# Reading a Nanobody Interface with a HicA Toxin

A glutamate stands out on a helix crowded with lysines, a negative charge in a largely positive stretch. It belongs to our target, a HicA family toxin of a type II toxin-antitoxin system from an unclassified Bifidobacterium. The binder is a nanobody of 123 residues.

Target sequence: MVQRKLLIKQIRKEAKTKGVKFYHRRQGGNHEIYYLNNRMIPIPRHKEIAKHQAEMIMKEVASALERKDTQ

Starting nanobody: QVQLVESGGGVVQPGRSLRLSCAASGFIFSIDVMGWYRQAPGKQRELVASINSDGRLTNYADSVKGRFTISRDNSKNTMYLQMNSLKPEDTAVYYCARDYDPDDDDPEDVYYWGQGTQVTVSS

Modelled complex:
């Protein structure tokens, strides 16, 4: 299990190395919506996140950072 | 506890290759940014290469570009540094570490270093 706060910290670390803004826009439901510039990254609200899910989120983050303006 | 164990160093002639390994435990390696650092006697530690959590985004010091390749295998919690075309100037103790961000005010964001592995390039 991965703490949600650790996952968010690791996303911010990777975004910072590329000079990309990572910011939160609160939404209703079971998750909160974050953005890497123009790409939406949904993150579960749970305090602990399954390791494989955290890894999948980090892969999505890396994809967004590879092109900055993708999708 | 966080542990980082470097291996693969040695004494080699200029122009030869070495492959360093970093075995990691005590943290979630697969979501962390990692790096290789080196320190020659009397000099500050310097970043040699860094790699993002999934391995696709890499950075290199200018002095090693084209000669060194950083990689990682998240299934083995291991990071590697392939060092080709070694020069006497590459002589240093090499350390693996989690990437440190000095602008981060999180008290848990401390970097950890292993004991390092010596690389000596001499004729």
């Amino acid at each position: 299990m991965v703490q949600r706060k650790l996952l968010i910290k690791q996303i911010r670390k990777e975004a910072k190395t590329k000079g990309v803004k990572f910011y939160h826009r609160r939404q209703g439901g079971n998750h909160e919506i974050y953005y890497l510039n123009n790409r939406m990254i949904p993150i579960p609200r749970h305090k602990e996140i399954a390791k494989h899910q955290a890894e999948m989120i980090m892969k999505e983050v890396a994809s967004a950072l590879e092109r900055k303006d993708t999708q | 506890q966080v542990q980082l164990v470097e291996s693969g160093g040695g004494v080699v002639q200029p122009g030869r290759s070495l492959r360093l390994s970093c075995a990691a435990s005590g943290f979630i390696f697969s979501i962390d940014v990692m790096g290789w650092y080196r320190q020659a006697p009397g000099k500050q530690r310097e970043l040699v290469a860094s790699i993002n959590s999934d391995g696709r985004l890499t950075n290199y010091a200018d002095s090693v570009k084209g000669r060194f390749t950083i990689s990682r295998d998240n299934s083995k919690n291991t990071m590697y540094l392939q060092m080709n075309s070694l020069k006497p100037e590459d002589t240093a103790v090499y350390y693996c570490a989690r990437d440190y961000d000095p602008d981060d005010d999180d008290p848990e964001d401390v970097y950890y270093w292993g004991q390092g592995t010596q690389v000596t390039v001499s004729s």

Every structure and outcome here is a computed estimate that only experiment could confirm. Numbering runs sequentially along each chain, without an antibody scheme. Substitutions are always in the binder, and each variant is compared with the parent sequence, meaning the best design so far.

## The centre of the lysine-rich helix

Problem: How is the thermodynamic favourability of binding affected by valine in place of Asp32 and glutamate in place of Asp99?

Solution: It is predicted to be about the same, and the parent sequence stays. Val32 rests against target Gln10, giving up the aspartate's hydrogen bond to it and the salt bridge to target Lys13. Glu99 keeps only a backbone hydrogen bond to that lysine. New packing by binder Ile28 and Ile31, on target Lys51 and Val2 respectively, may offset the losses.

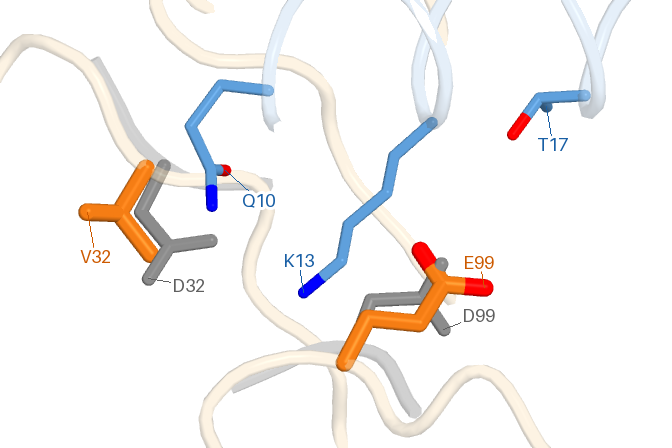
Valine in place of Asp32 and glutamate in place of Asp99, with old side chains gray, new ones orange, and target Gln10, Lys13 and Thr17 blue. These views use one predicted model apiece and draw its polar contacts as dashes; only those that persist from model to model count as bonds in the text.

## CDR1 and CDR2 across the helices

Problem: What happens to binding of the target when the binder carries proline in place of Ile31 and isoleucine in place of Arg56?

Solution: Predicted binding deteriorates sharply, and no reliable bound arrangement emerges. In the parent sequence, Ile31 nestles among target Leu6, Gln10, Ala54, Glu55 and Met58. Arg56 forms a salt bridge with target Glu66 and hydrogen bonds to target Ser63 and the backbone of Lys59. Proline may distort CDR1, while isoleucine lacks arginine's polar tip.

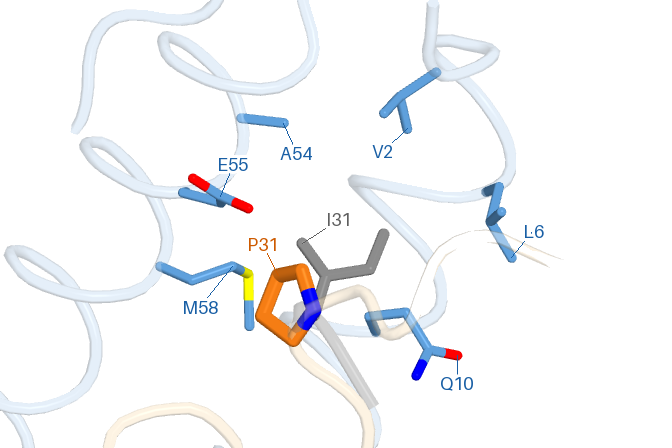
Proline in place of Ile31, overlaid on the parent pose near target Leu6, Gln10, Ala54 and Met58.

Problem: Where does the variant with valine in place of Ser53 and aspartate in place of Arg56 land relative to the parent sequence?

Solution: Far below it in the prediction, with its placement uncertain. Ser53 normally hydrogen-bonds to target Glu14, the glutamate among the lysines, through both backbone and side chain. Valine has no hydroxyl to offer, and Asp56 would bring a like charge toward target Glu66. Either could account for the fall.

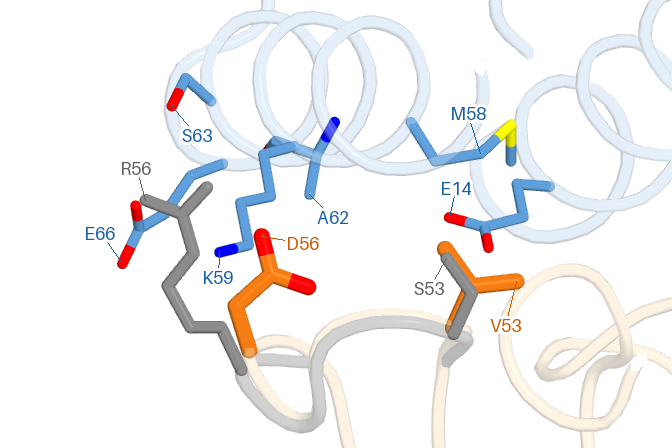
Valine in place of Ser53 and aspartate in place of Arg56, overlaid on the parent pose near target Glu14, Ser63 and Glu66.

Problem: How does the favourability of binding respond to serine in place of Asp54 and tryptophan in place of Arg56?

Solution: It is computed to drop steeply, and the new contacts cannot be trusted. Asp54 lies against target Lys59 in the parent sequence, so serine removes a negative charge beside a lysine. Tryptophan offers plenty of surface but cannot form a salt bridge with target Glu66, which may matter more here than bulk.

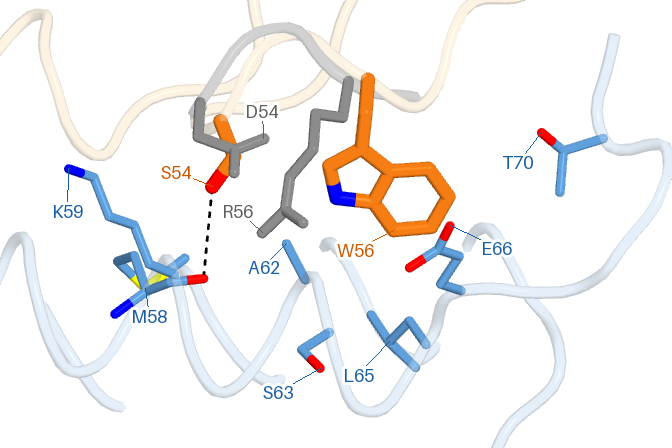
Serine in place of Asp54 and tryptophan in place of Arg56, near target Lys59, Ala62, Ser63 and Glu66.

Problem: What happens to binding with aspartate in place of Asn52 and glutamate in place of Ser53?

Solution: It is expected to weaken greatly, and the model finds no convincing fit. Both original residues hydrogen-bond to target Glu14. The substitutions turn side chains that can donate to a carboxylate into carboxylates themselves, which probably repel it.

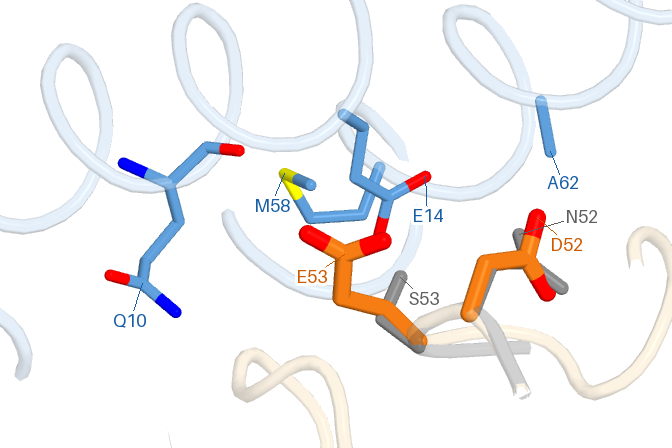
Aspartate in place of Asn52 and glutamate in place of Ser53, overlaid on the parent pose near target Glu14 and Met58.

Problem: Where does the binder land with glutamine in place of Ser53 and serine in place of Arg56?

Solution: Far below the parent sequence by prediction, again without a dependable structure. Glutamine can donate hydrogen bonds but may be too long for the space beside target Glu14. Serine is uncharged and probably too short to reach target Glu66. Polarity alone seems insufficient.

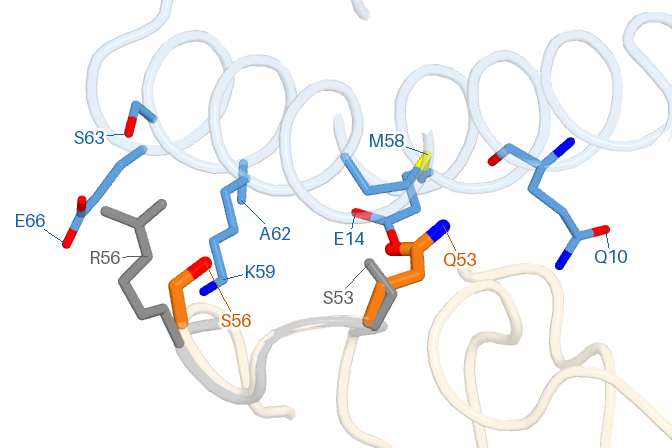
Glutamine in place of Ser53 and serine in place of Arg56, overlaid on the parent pose near target Glu14, Ser63 and Glu66.

## The basic patch facing CDR3

Problem: How is the favourability of binding affected by alanine in place of Val33 and tyrosine in place of Asp104?

Solution: It is predicted to rise greatly, and this variant becomes the parent sequence. Asp104 only grazes target Lys9, whereas Tyr104 lies against target Lys9, Arg12 and Lys13, whose long hydrocarbon stems can suit an aromatic ring. Ala33 gives up valine's packing on target Lys13 and Glu14. The salt bridges also rearrange: target Lys13 trades binder Asp32 for Asp99, and binder Asp105 gains one to target Lys9. The ring is a plausible cause of the gain, but the smaller alanine may contribute.

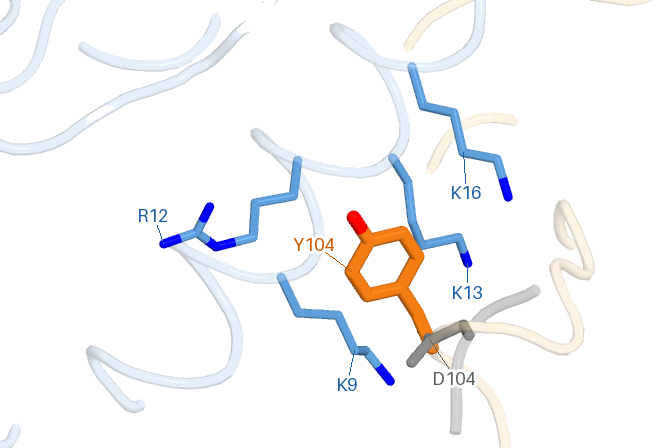
Tyrosine in place of Asp104, beside target Lys9, Arg12, Lys13 and Lys16.

Problem: What happens to binding when the binder carries serine in place of Asp32 and glutamate in place of Asp105?

Solution: Modelled binding deteriorates, so neither is kept. Ser32 loses the hydrogen bond to target Gln10. Glu105 retains salt bridges to target Lys9 and Lys13 but no longer packs against the latter, which also loses its bridge to binder Asp99. Added contacts from binder Arg56 and Tyr104 apparently fail to compensate.

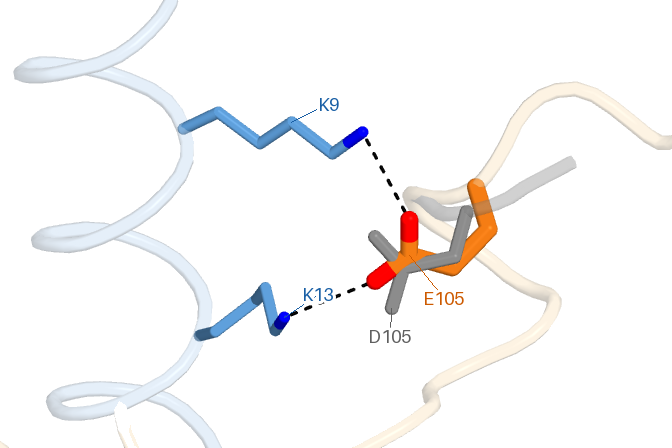
Glutamate in place of Asp105, beside target Lys9 and Lys13.

## The Leu65 patch and the lysines of the target

Problem: Where does the variant with phenylalanine in place of Leu57 and glutamate in place of Asp99 land relative to the parent sequence?

Solution: Above it in the prediction, and both substitutions carry forward. Phe57 keeps leucine's contacts with target Ala62, Leu65 and Glu66 and also reaches target Lys18, while binder Asn52 regains packing on target Glu14. Glu99 loses its salt bridge and packing with target Lys13. The larger nonpolar surface at position 57 therefore seems the likelier benefit, though it is not tested alone.

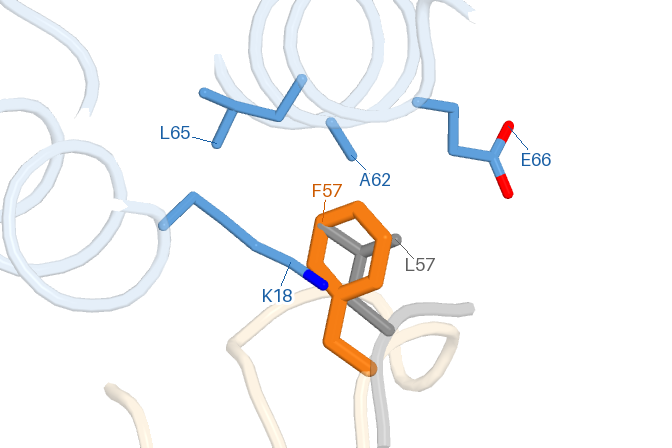
Phenylalanine in place of Leu57, beside target Lys18, Ala62, Leu65 and Glu66.

Problem: How does thermodynamic favourability change with aspartate in place of Glu99 and glutamate in place of Asp103?

Solution: It is computed to go up, giving a new parent sequence. Asp99 recovers the salt bridge to target Lys13, suggesting that the shorter acid positions its charge better. Glu103 bridges to target Lys16 just as aspartate does, although binder Asp101 stops packing against that lysine. The contacts point toward position 99 without excluding a role for 103.

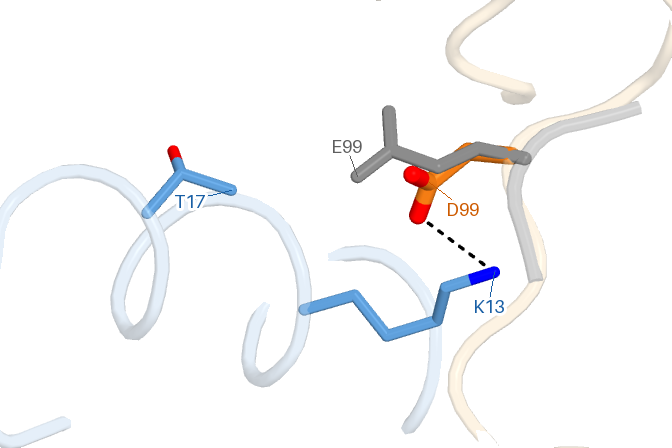
Aspartate in place of Glu99, beside target Lys13 and Thr17.

## Packing and polar contacts across the loops

Problem: What happens to binding with aspartate in place of Ile31 and leucine in place of Phe57?

Solution: It is predicted to deteriorate severely, leaving no well-defined complex. Aspartate would put a charge against nonpolar target Leu6, Ala54 and Met58, where shedding its water is costly. Leucine at 57 supports a defined interface in earlier designs, so suspicion falls mainly on Asp31.

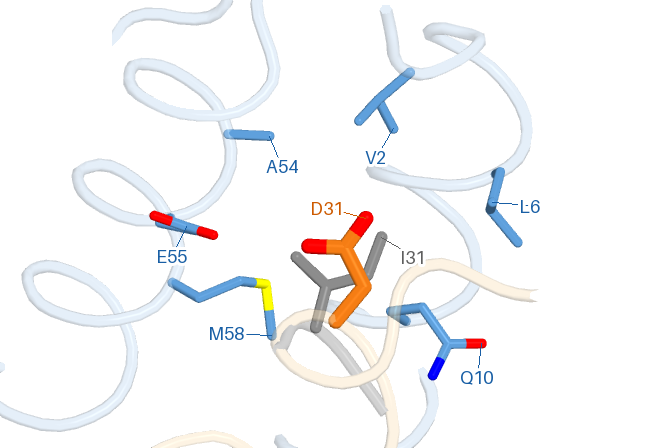
Aspartate in place of Ile31, overlaid on the parent pose near target Leu6, Ala54 and Met58.

Problem: Where does the variant with asparagine in place of Arg56 and leucine in place of Tyr104 land?

Solution: Far below the parent sequence, as modelled. Asn56 merely brushes target Ala62 and Glu66, without arginine's salt bridge or its hydrogen bond to target Ser63. Leu104 still meets target Arg12 and Lys13 but loses Lys9. Reduced reach at both positions may explain the result, despite a new bridge from binder Asp109 to target Lys9.

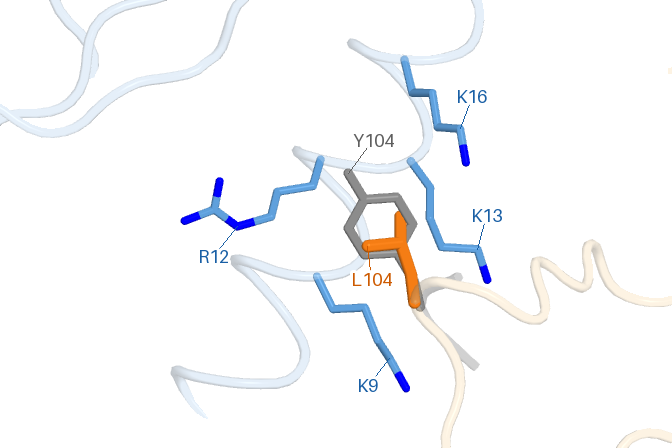
Leucine in place of Tyr104, beside target Lys9, Arg12 and Lys13.

Problem: How is the favourability of binding affected by serine in place of Asn52 and leucine in place of Asp99?

Solution: It is expected to fall a long way, and the binder cannot be placed with confidence. Serine may be too short to reproduce asparagine's hydrogen bond and packing with target Glu14. Leucine removes the charge that pairs with target Lys13, so two adjacent target residues could lose partners at once.

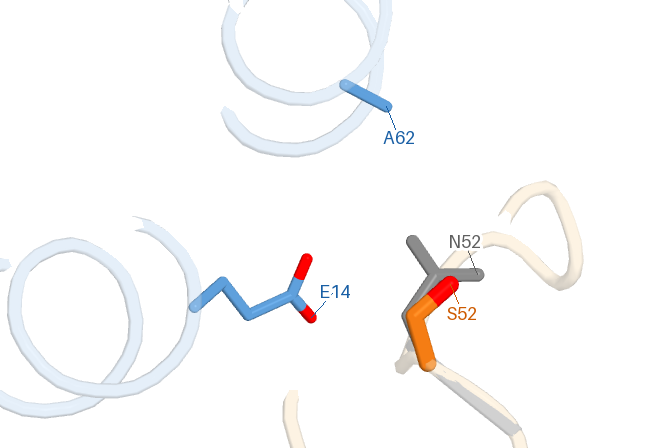
Serine in place of Asn52, overlaid on the parent pose near target Glu14 and Ala62.

## Between target Lys18 and Glu66

Problem: What happens to binding when the binder carries alanine in place of Ser53 and lysine in place of Phe57?

Solution: Computed binding worsens greatly, with no trustworthy geometry to inspect. Alanine removes the hydroxyl that bonds to target Glu14. Lysine might seem a partner for target Glu66, but it sacrifices the ring that covers target Ala62 and Leu65 and could be repelled by target Lys18.

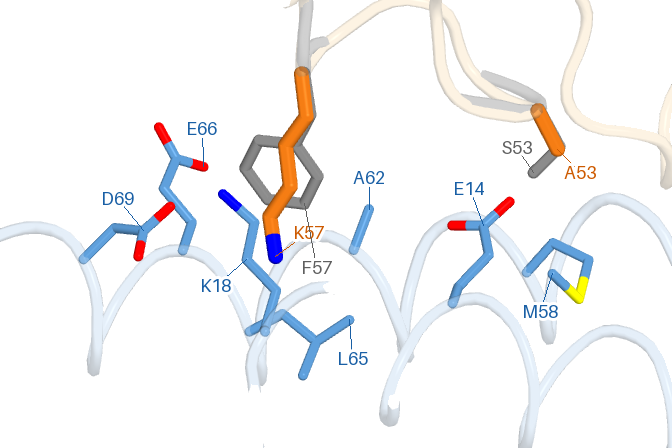
Alanine in place of Ser53 and lysine in place of Phe57, overlaid on the parent pose near target Glu14, Lys18, Leu65 and Glu66.

Problem: Where does the binder land with histidine in place of Phe57 and glutamate in place of Val110?

Solution: The prediction puts it far below the parent sequence. His57 touches target Lys18 and Glu66 but loses nonpolar Ala62 and Leu65, and binder Arg56 loses its hydrogen bond to target Ser63. Val110 only skims target Lys9, and Glu110 makes no lasting contact. The smaller, more polar ring is the more visible explanation, though Glu110 could act indirectly.

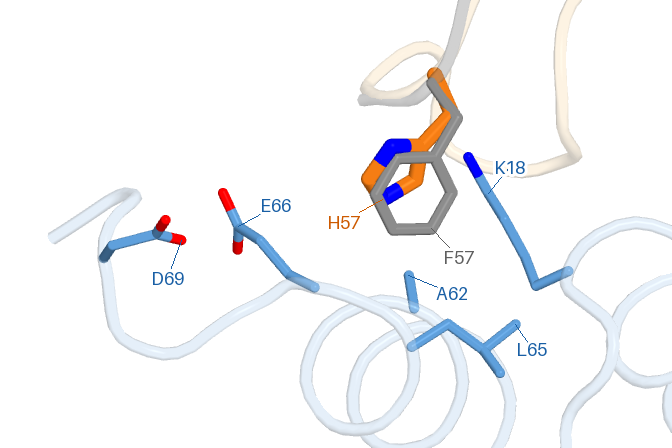
Histidine in place of Phe57, beside target Lys18, Ala62, Leu65 and Glu66.

Problem: How does the favourability of binding respond to histidine in place of Ser30 and tyrosine in place of Phe57?

Solution: It is predicted to drop sharply, and the complex is too uncertain for contacts to say why. Histidine may not fit where Ser30 hydrogen-bonds to target Glu55, and tyrosine's hydroxyl may crowd the patch around target Leu65.

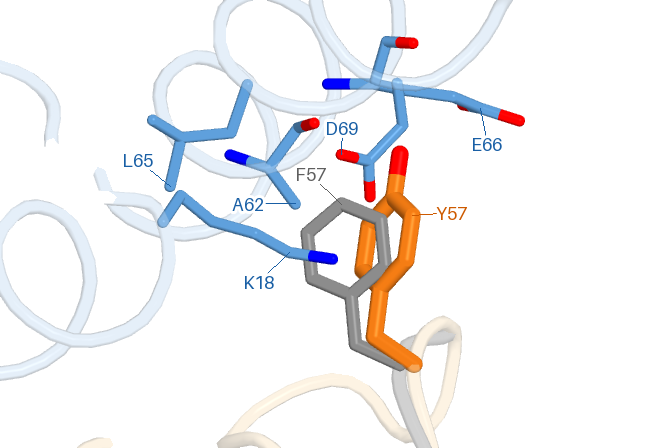
Tyrosine in place of Phe57, overlaid on the parent pose near target Lys18, Leu65, Glu66 and Asp69.

## The whole interface

The best design carries alanine in place of Val33, phenylalanine in place of Leu57, glutamate in place of Asp103 and tyrosine in place of Asp104, with position 99 back at its starting aspartate. It is predicted to bind far better than the start, through a confidently modelled interface.

Its sequence: QVQLVESGGGVVQPGRSLRLSCAASGFIFSIDAMGWYRQAPGKQRELVASINSDGRFTNYADSVKGRFTISRDNSKNTMYLQMNSLKPEDTAVYYCARDYDPEYDDPEDVYYWGQGTQVTVSS

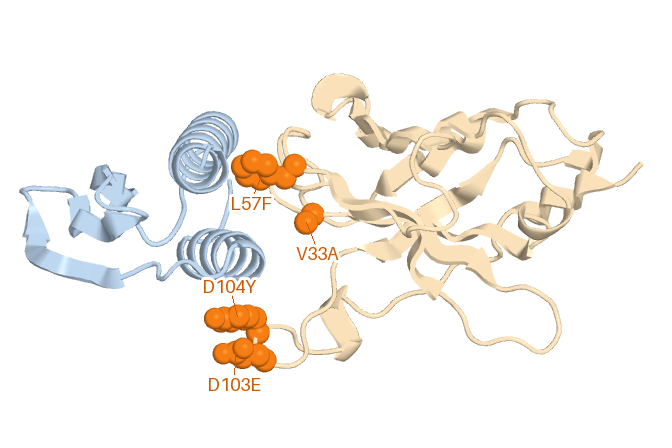
The final complex, with the target pale blue, the binder pale orange and side chains that differ from the start as orange spheres.

What, then, does this target want? Along its basic helix, the predictions favour acids around an aromatic ring. Binder Asp99, Asp101, Glu103 and Asp105 pair with target Lys9, Lys13 and Lys16, while binder Tyr104 lies across the basic side chains, with a small alanine at 33. Target Glu14 calls for different chemistry, namely the compact, neutral hydrogen-bond donors of binder Asn52 and Ser53.

The predictions also favour nonpolar side chains at binder positions 31 and 57, with isoleucine against target Leu6 and Met58 and phenylalanine against target Ala62 and Leu65. A long, positive Arg56 on the binder reaches target Ser63 and Glu66, and binder Ser30 and Asp32 add hydrogen bonds to target Glu55 and Gln10.

Because the substitutions come in pairs, each rule for a single position is an inference. With that caution, the predictions argue against acids at binder positions 52 and 53, against replacing Ser53 or Arg56, against proline or an acid at 31, and against polar or charged groups at 57.